# Recognition of a TrmB surface by a helical minibinder

The site on the sugar-specific transcriptional regulator TrmB posed a problem of mixed chemistry. A helical stretch rich in leucine, isoleucine and valine lay beside loops and a strand bearing charged side chains and exposed backbone groups. A partner for such a surface must cover hydrocarbon closely while compensating any polar group that it deprives of water.

The target sequence was: MGSEVFQKVIRQNEVLISLLGRIAFTEDKVREIVTKNKRVDLRVKYIEGYNACDGNKTITEIAKIIGVDTSTASPIFNDWEDIGIIYESHKKGTRARYYRKIFPI

The starting binder, 85 residues long, was: DEYREFAEALQAVLRSKLSRAEKRRRLAEIAARIAAAESGEPDADAIAEKYRRGAGNDDFSRFLFRLLRRFLQAREERIEREAHQ

Here is the predicted structure of the unmutated complex.
Amino acid sequence: MGSEVFQKVIRQNEVLISLLGRIAFTEDKVREIVTKNKRVDLRVKYIEGYNACDGNKTITEIAKIIGVDTSTASPIFNDWEDIGIIYESHKKGTRARYYRKIFPI
Amino acid sequence: DEYREFAEALQAVLRSKLSRAEKRRRLAEIAARIAAAESGEPDADAIAEKYRRGAGNDDFSRFLFRLLRRFLQAREERIEREAHQ
């Protein structure tokens, strides 16, 4: 019924949040936050994991992309959310928490 | 409705060719208007002053970003609810 209108609002909001994020952060700053104090062999994987945050993956799924267990990824996601470089994507009808990057790096 | 008006004002600023600093100032003004409208806060001048005071600060830019992001997500939820009525 209103599905096409709602989908347009979601896509519009994703664009607006990305533009807002670029006022608060630069790509270089986000990349620095994502890779700082990480093992050299995992830095590229952390960037891949961050860029995989598309609102449709759980922390466990992102942890697999990075190559760490969920217990390692969870405090990292808490830090990223506190800093503001990811945000919770609202999905009604599910208990799972999904995160979205503010913009790709 | 006022949600649409605020969202349109926000989009106009973000799509503009204004400097990053000018965008921060304009976004702070919009955020103060949203906060005043939502709260019915009797001390609306305090809200506006807090936002003006912080407009040039990186920490405030992050706060402002989170507040405006929350506003956009609340608009999604409102539209979703209305579609189910």
């Amino acid at each position: 019924m209103g599905s096409e209108v709602f989908q347009k609002v979601i896509r519009q909001n994703e664009v607006l949040i990305s533009l807002l994020g670029r006022i608060a952060f630069t790509e270089d700053k986000v990349r620095e936050i994502v890779t700082k104090n990480k093992r050299v062999d995992l830095r590229v994987k952390y960037i891949e994991g961050y860029n995989a945050c598309d609102g449709n993956k759980t922390i466990t799924e992102i942890a697999k992309i990075i190559g760490v267990d969920t217990s390692t990824a969870s405090p990292i996601f808490n830090d990223w959310e506190d800093i503001g470089i990811i945000y919770e994507s609202h999905k009604k009808g599910t208990r799972a928490r999904y995160y979205r990057k503010i913009f790709p790096i | 409705d006022e949600y649409r008006e605020f969202a349109e004002a926000l989009q106009a600023v973000l799509r503009s060719k204004l400097s990053r600093a000018e965008k921060r100032r304009r976004l702070a003004e919009i955020a103060a208007r949203i906060a005043a409208a939502e709260s019915g806060e009797p001390d609306a001048d305090a809200i506006a002053e807090k936002y003006r005071r912080g407009a040039g600060n990186d920490d405030f830019s992050r706060f402002l970003f989170r507040l405006l992001r929350r506003f956009l997500q609340a608009r999604e939820e409102r539209i979703e609810r209305e579609a189910h009525q």

In each round, a script chose mutations and applied them to the template, meaning the best design so far. Every structure and every effect on binding described here was computed by a predictive model, and none was measured.

## The rim around target Ile23 and Phe25

Round 1 introduced R24W into binder helix 2, where Arg24 had only grazed target Ile23. The prediction was that, should R24W be adopted, the target would be held about as tightly, and the template was kept. The indole lay against target Ile23 and Ala24, but binder Leu27 lost target Ile23 and binder Phe65 lost target Ile17. Gains and losses may have cancelled.

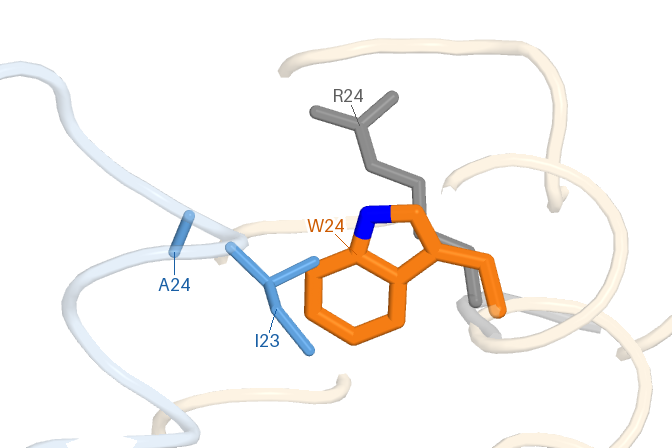
R24W is shown beside target Ile23 and Ala24, with the old side chain gray, the new one orange and target residues blue. The close-ups each come from a single predicted structure, whose polar contacts are dashed; the text counts only contacts that most of the models share.

Round 2 made R62Y in binder helix 4, replacing an arginine that rested on target Phe25. In computed standing, the variant roughly matched the template and was not retained. Tyrosine also rested on Phe25, and binder Arg24 settled against target Ile23. An aromatic ring apparently offered little beyond what arginine already supplied.

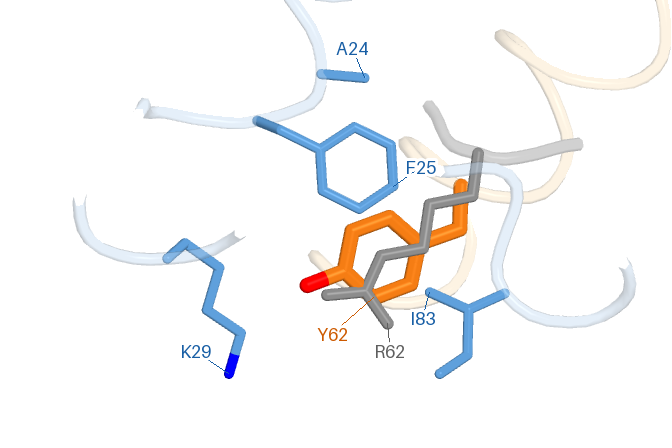
R62Y is shown with target Ala24, Phe25, Lys29 and Ile83.

Round 3 tested R20A. Binder Arg20, in helix 2, had leaned on target Ile23 and hydrogen-bonded to its backbone. The variant was predicted to bind about the same, leaving the template unchanged. Alanine made no lasting contact, while binder Arg24 took the place of binder Leu27 against Ile23. The lost hydrogen bond was probably worth little, as is common where water competes for both partners.

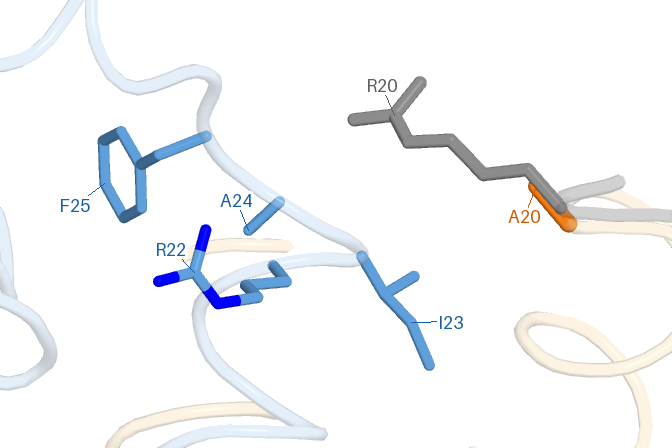
R20A is shown with target Arg22, Ile23, Ala24 and Phe25.

## The helical face from target Asn13 to Ile23

Round 4 placed L72Y in binder helix 4. Leu72 had fitted against target Asn13 and Leu16, with a hydrogen bond from its own backbone to Asn13. Relative to the template, L72Y greatly weakened the modelled association and was discarded. The binder could no longer be placed reliably, so no new contacts could be read. A long, rigid phenol may not have fitted the space occupied by leucine.

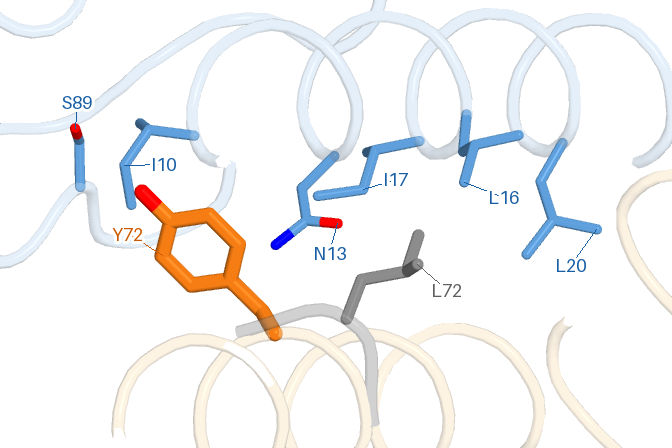
L72Y is shown among target Asn13, Leu16, Ile17 and Leu20.

Round 5 combined L10F+R24H+L68F. Binder Leu10, in helix 1, had skimmed target Leu20, which binder Leu68 met more fully from helix 4; binder Arg24 had grazed target Ile23. Where these mutations were made, predicted affinity fell steeply, and the template stayed. No dependable complex emerged. Crowding of the added rings around Leu20 was a plausible cause, although no mutation could be blamed individually.

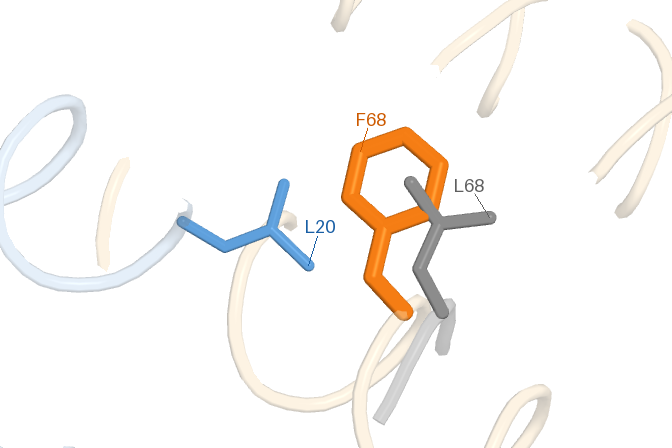
L68F is shown next to target Leu20.

Round 6 paired R20V+K23S in binder helix 2. Both original side chains had lain against target Ile23, and the arginine had also bonded to its backbone. Next to the template, the variant was predicted to bind far worse and was set aside. Its position on the target was uncertain. Because alanine had been tolerated at binder position 20, loss of the arginine alone seemed an insufficient explanation. Shortening Lys23, putting a β-branched valine in a helix, or uncovering Ile23 from both positions at once could have been responsible.

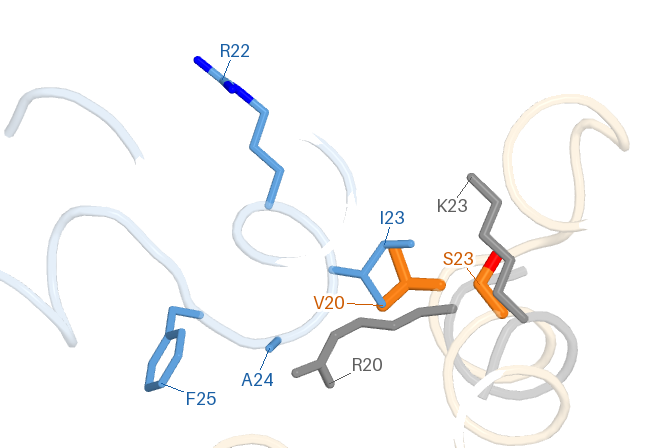
R20V+K23S is shown with target Arg22, Ile23, Ala24 and Phe25.

Round 7 made L68M alone, at the binder leucine adjoining target Leu20. Were L68M adopted, the target was expected to be held much more weakly, so leucine remained. No trustworthy arrangement was available to explain the result. Since methionine is also nonpolar and similar in size, the branched shape of leucine may have mattered, either at the interface or within the binder's own fold.

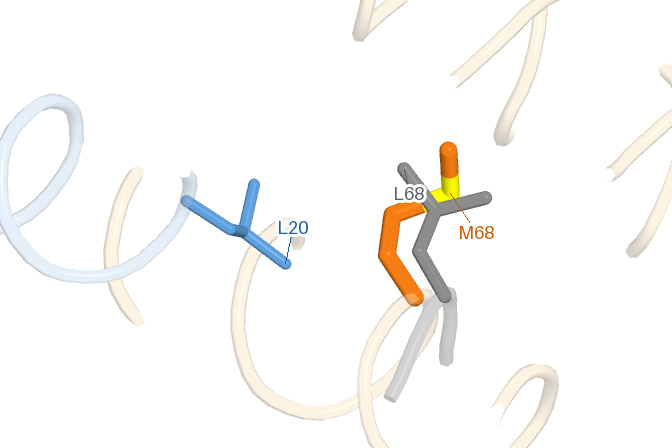
L68M is shown next to target Leu20.

Round 8 introduced L10M+L14Q+E76M. In binder helix 1, Leu10 had skimmed target Leu20, and Leu14 had covered target Leu16, Leu19 and Leu20. In helix 4, Glu76 had touched target Ile10 and hydrogen-bonded to target Asn13. The set fell far short of the template in predicted binding and was dropped. It gave no credible bound geometry. A polar amide among leucines, or the lost bond to Asn13, might have contributed, but the effects were inseparable.

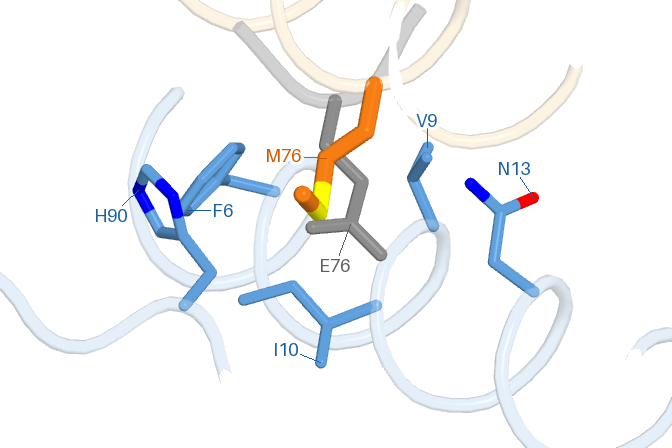
E76M is shown with target Phe6, Val9, Ile10, Asn13 and His90.

## The track of binder helix 4

Round 9 made A83V near the end of binder helix 4, where alanine had no persistent partner. This variant was predicted to bind the target better, and it became the template. Valine reached lightly to target Ser3 and Phe6. It probably extended the nonpolar cover at this edge, although such faint contacts explained the gain only partly.

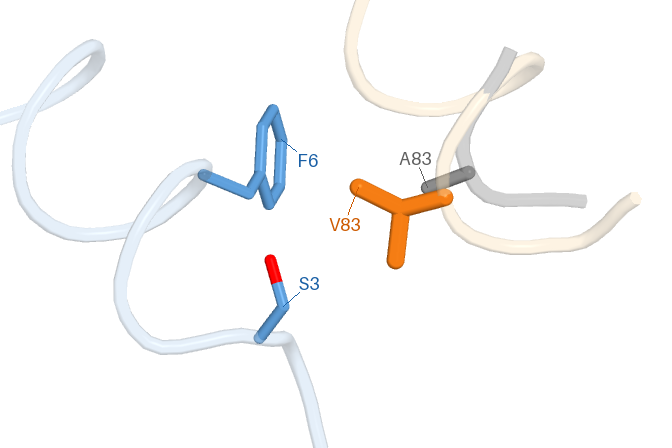
A83V is shown with target Ser3 and Phe6.

Round 10 tested F65I. The ring of binder Phe65 had nestled among target Ile17, Leu20, Gly21 and Ile102. Relative to the template, F65I weakened the computed association and was rejected. Isoleucine met only target Leu20 and Ala24, and new hydrogen bonds from binder Arg66 and Arg69 to the backbones of target Asp82 and Gly84, respectively, did not compensate. Glycine leaves a hollow on a helix surface, and the flat ring probably filled the one at Gly21 better than a shorter, branched chain.

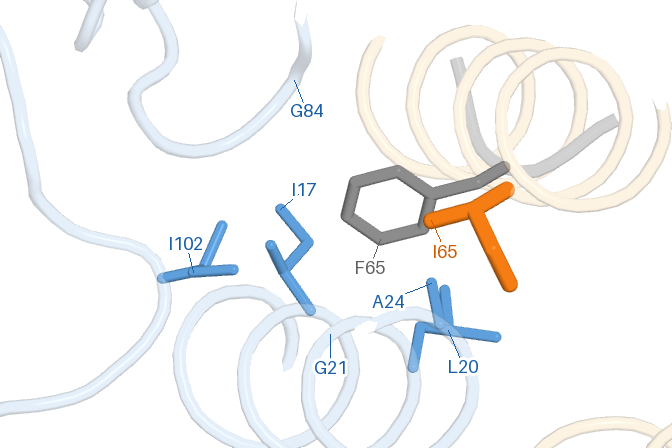
F65I is shown among target Ile17, Leu20, Gly21, Ala24 and Ile102.

Round 11 combined R20G+R66K+L72V. Binder Arg20 had bonded to the backbone of target Ile23, and binder Arg66 had just reached target Asp82. Binder Leu72 had rested on target Leu16, its backbone bonded to target Asn13. With these mutations made, expected affinity dropped sharply, and none was kept. The bound orientation was unresolved. Glycine and valine both favor helices less than the residues they replaced, and valine may also have fitted poorly at position 72, but neither effect was isolated.

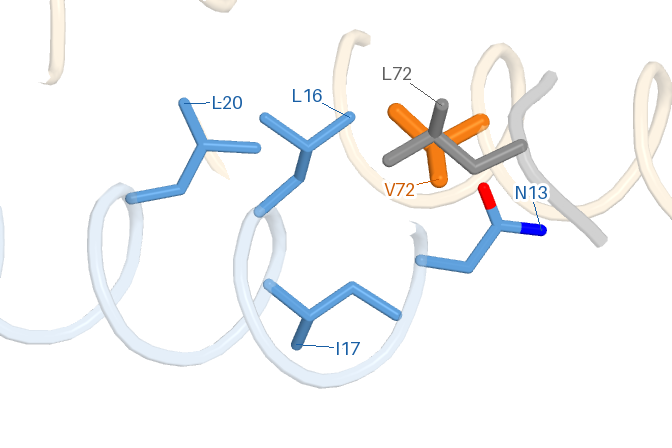
L72V is shown with target Asn13, Leu16, Ile17 and Leu20.

Round 12 applied R66I to the binder arginine at the fringe of target Asp82. Next to the template, the variant was modelled as binding about equally well and was not taken forward. Isoleucine found no stable partner, suggesting that the marginal contact had contributed little in this template.

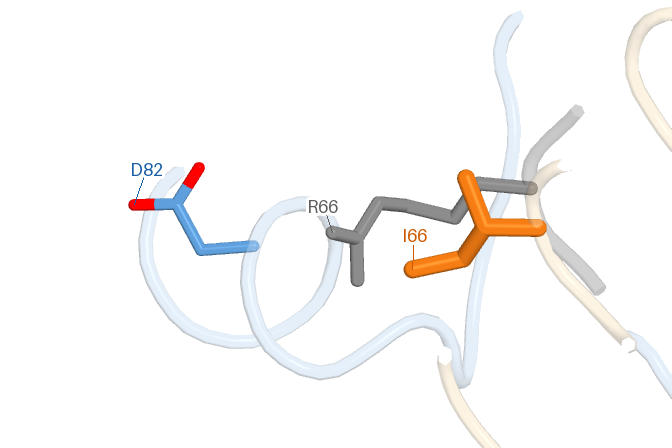
R66I is shown near target Asp82.

Round 13 made F65W, again replacing the binder ring held among target Ile17, Leu20, Gly21 and Ile102. Adopting F65W was predicted to leave the target far more weakly held, and phenylalanine stayed. Tryptophan lost Ile17, kept the other partners, and spread onto target Ala24, Phe25 and Gly84. Broader coverage thus did not mean a better fit. Together with F65I, the result suggested a hollow matched to a phenyl ring.

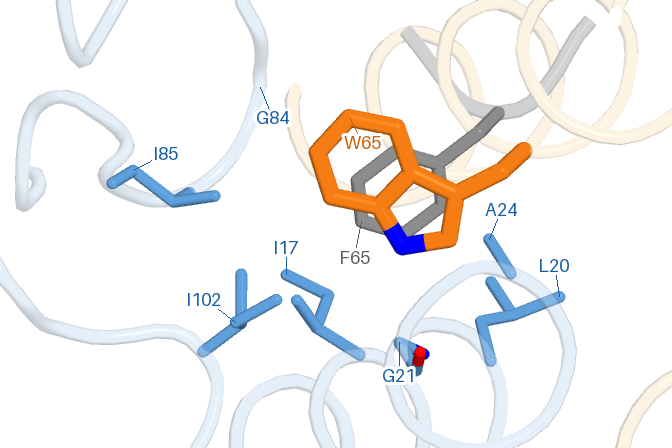
F65W is shown among target Ile17, Leu20, Gly21, Ala24, Gly84 and Ile102.

## The patch around target Phe6 and the neighboring strand

Round 14 introduced Q11N+Q73G+I79F. Binder Gln11, in helix 1, had touched target Leu16. In helix 4, Gln73 had bonded to the backbone of target Glu88, and Ile79 had abutted target Val9. In computed binding the set underperformed the template by a wide margin and was discarded. Binder Asn11 kept its partner, and Phe79 spanned target Val5, Phe6 and Val9, but Gly73 made no contact and binder Leu14 lost target Leu16. Elsewhere, binder Arg15 reached target Leu19, and binder Arg69 bonded to the backbone of target Gly84. A glycine that removed a hydrogen bond and loosened the helix may have outweighed these additions, though the other mutations could not be excluded.

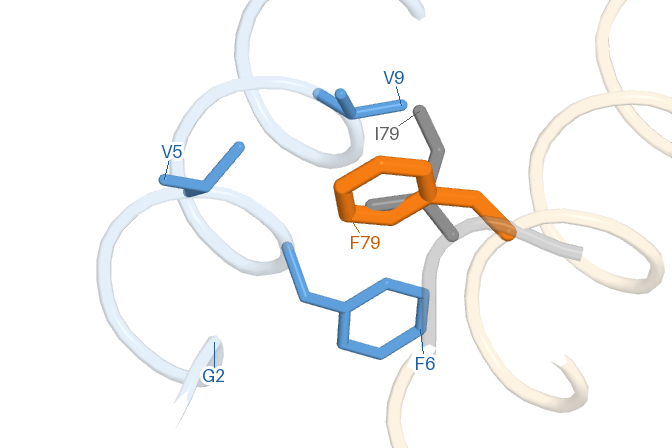
I79F is shown with target Gly2, Val5, Phe6 and Val9.

Round 15 paired S61A+E76Q in binder helix 4. Ser61 had no regular contact, while Glu76 in this template lay against target Phe6 and Ile10. The variant was predicted to bind better, and both mutations joined A83V in the template. Binder Ala61 brushed target Ala24. Binder Gln76 kept the earlier contacts, added target Val9 and hydrogen-bonded to target Asn13, while binder Arg69 bonded to the backbone of target Gly84. A neutral amide is cheaper to bury than a carboxylate, and alanine favors a helix more than serine does, so either change could have helped.

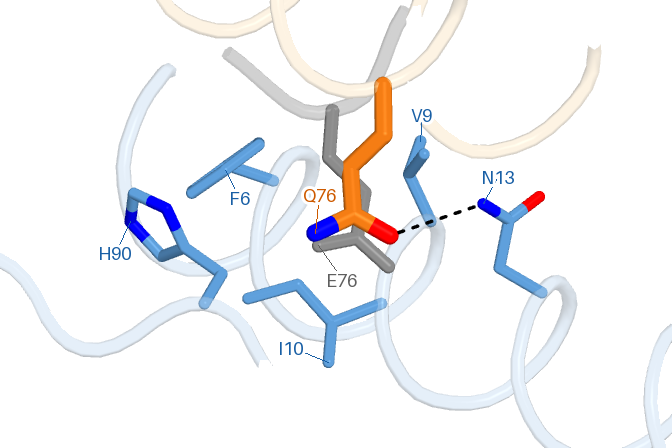
E76Q is shown with target Phe6, Val9, Ile10, Asn13 and His90.

Round 16 tested L68D+E80L. Binder Leu68 had adjoined target Leu20, and binder Glu80 had lain against target Phe6 and His90, hydrogen-bonding to the histidine. Relative to the template, the pair severely weakened the predicted association and was not kept. No reliable placement was obtained. A charge at position 68, where even methionine had fared badly, was the likelier cause, although losing the bond to His90 may have added to it.

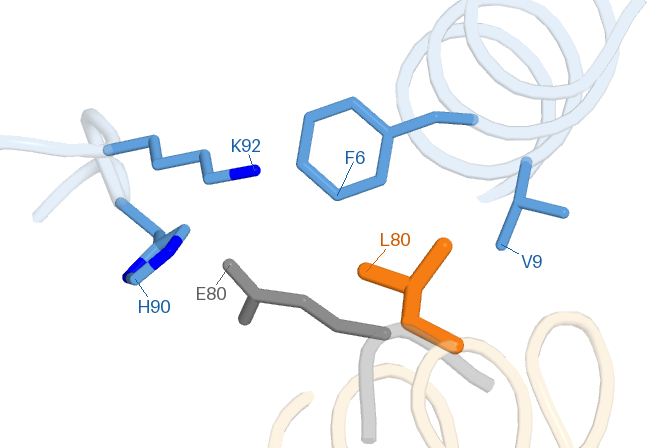
E80L is shown with target Phe6, Val9, His90 and Lys92.

## The flanks at target Tyr87 and Lys29

Round 17 combined L14A+E49A+R69V. Binder Leu14 had covered target Leu16, Leu19 and Leu20, whereas binder Glu49, in helix 3, had no lasting contact with the target. Binder Arg69 had stretched across target Ile17 and Tyr87 and bonded to the backbone of target Gly84. Where these mutations were made, predicted affinity climbed steeply, and the variant became the template.

Binder Ala14 retained only target Leu19, Ala49 remained out of contact, and Val69 kept target Ile17 and Tyr87 without the hydrogen bond. Binder Arg62 gained target Ala24 and Lys29, and binder Arg66 bonded to the backbone of target Ile83. Meanwhile, binder Arg24 and Leu68 eased away from target Ile23 and Leu20, respectively. Smaller side chains may have let the binder reseat, with valine covering a nonpolar patch without burying a charge. The contacts did not fully explain so large a gain, and the credit belonged to the set.

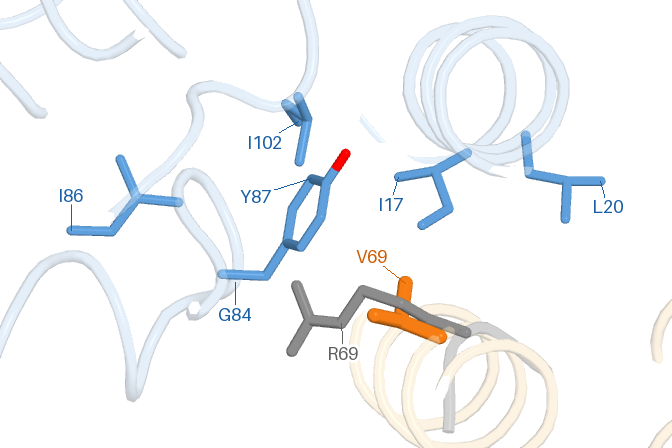
R69V is shown with target Ile17, Leu20, Gly84, Tyr87 and Ile102.

Round 18 introduced E8Q+R62E+Q73L. Binder Glu8, in helix 1, had no settled target partner. Binder Arg62 had touched target Ala24, Phe25 and the like-charged Lys29, bonding to the Ala24 backbone, while binder Gln73 had bonded to the backbone of target Glu88. Next to the template, the variant was expected to bind about equally well and was not adopted. Binder Gln8 stayed free, Glu62 kept Phe25 and formed a salt bridge with Lys29, and Leu73 met target Tyr87. Binder Arg66 also came to rest on target Ile83. Better charge pairing and new nonpolar contact may simply have offset the lost backbone bonds.

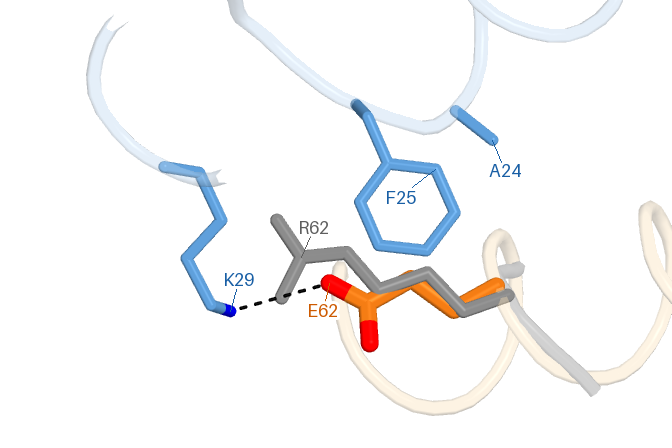
R62E is shown with target Ala24, Phe25 and Lys29.

## The interface as a whole

The best design overall was the template from round 17, carrying L14A+E49A+S61A+R69V+E76Q+A83V. It was predicted to bind far better than the starting design, and its interface was modelled with confidence.

Its sequence was: DEYREFAEALQAVARSKLSRAEKRRRLAEIAARIAAAESGEPDADAIAAKYRRGAGNDDFARFLFRLLVRFLQARQERIEREVHQ

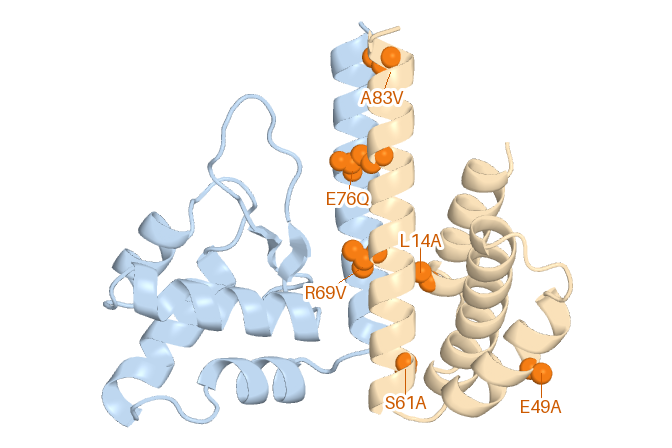
The final complex is shown with the target pale blue, the binder pale orange and the side chains that differ from the start as orange spheres.

The predictions favored an interface carried mainly by binder helix 4, with closely fitted nonpolar side chains. Binder position 65 suited phenylalanine over target Gly21, and position 72 suited leucine beside target Asn13 and Leu16. Leucine was also preferred at binder position 68, even though its direct contact eventually faded. Valine at binder position 83 helped on its own and finally lay against target Gly2. Gln76, bonded to target Asn13, and Val69, against target Ile17 and Tyr87, were favored within sets that also brought alanines to binder positions 14, 49 and 61.

At the rim, binder Lys23 and Leu27 helped cover target Ile23, and the binder arginines at 20, 24, 62 and 66 bonded to target backbone groups. Each of those arginines had been replaced singly in an earlier template with little predicted effect. The predictions disfavored a larger or smaller side chain at binder position 65, tyrosine at 72 and methionine at 68, along with combinations that put glycine into a contacting helix, placed a charge at 68, or shortened residues 20 and 23 together. Overall, they favored exact nonpolar shape at the center, uncharged side chains beside it and flexible polar groups at the edge.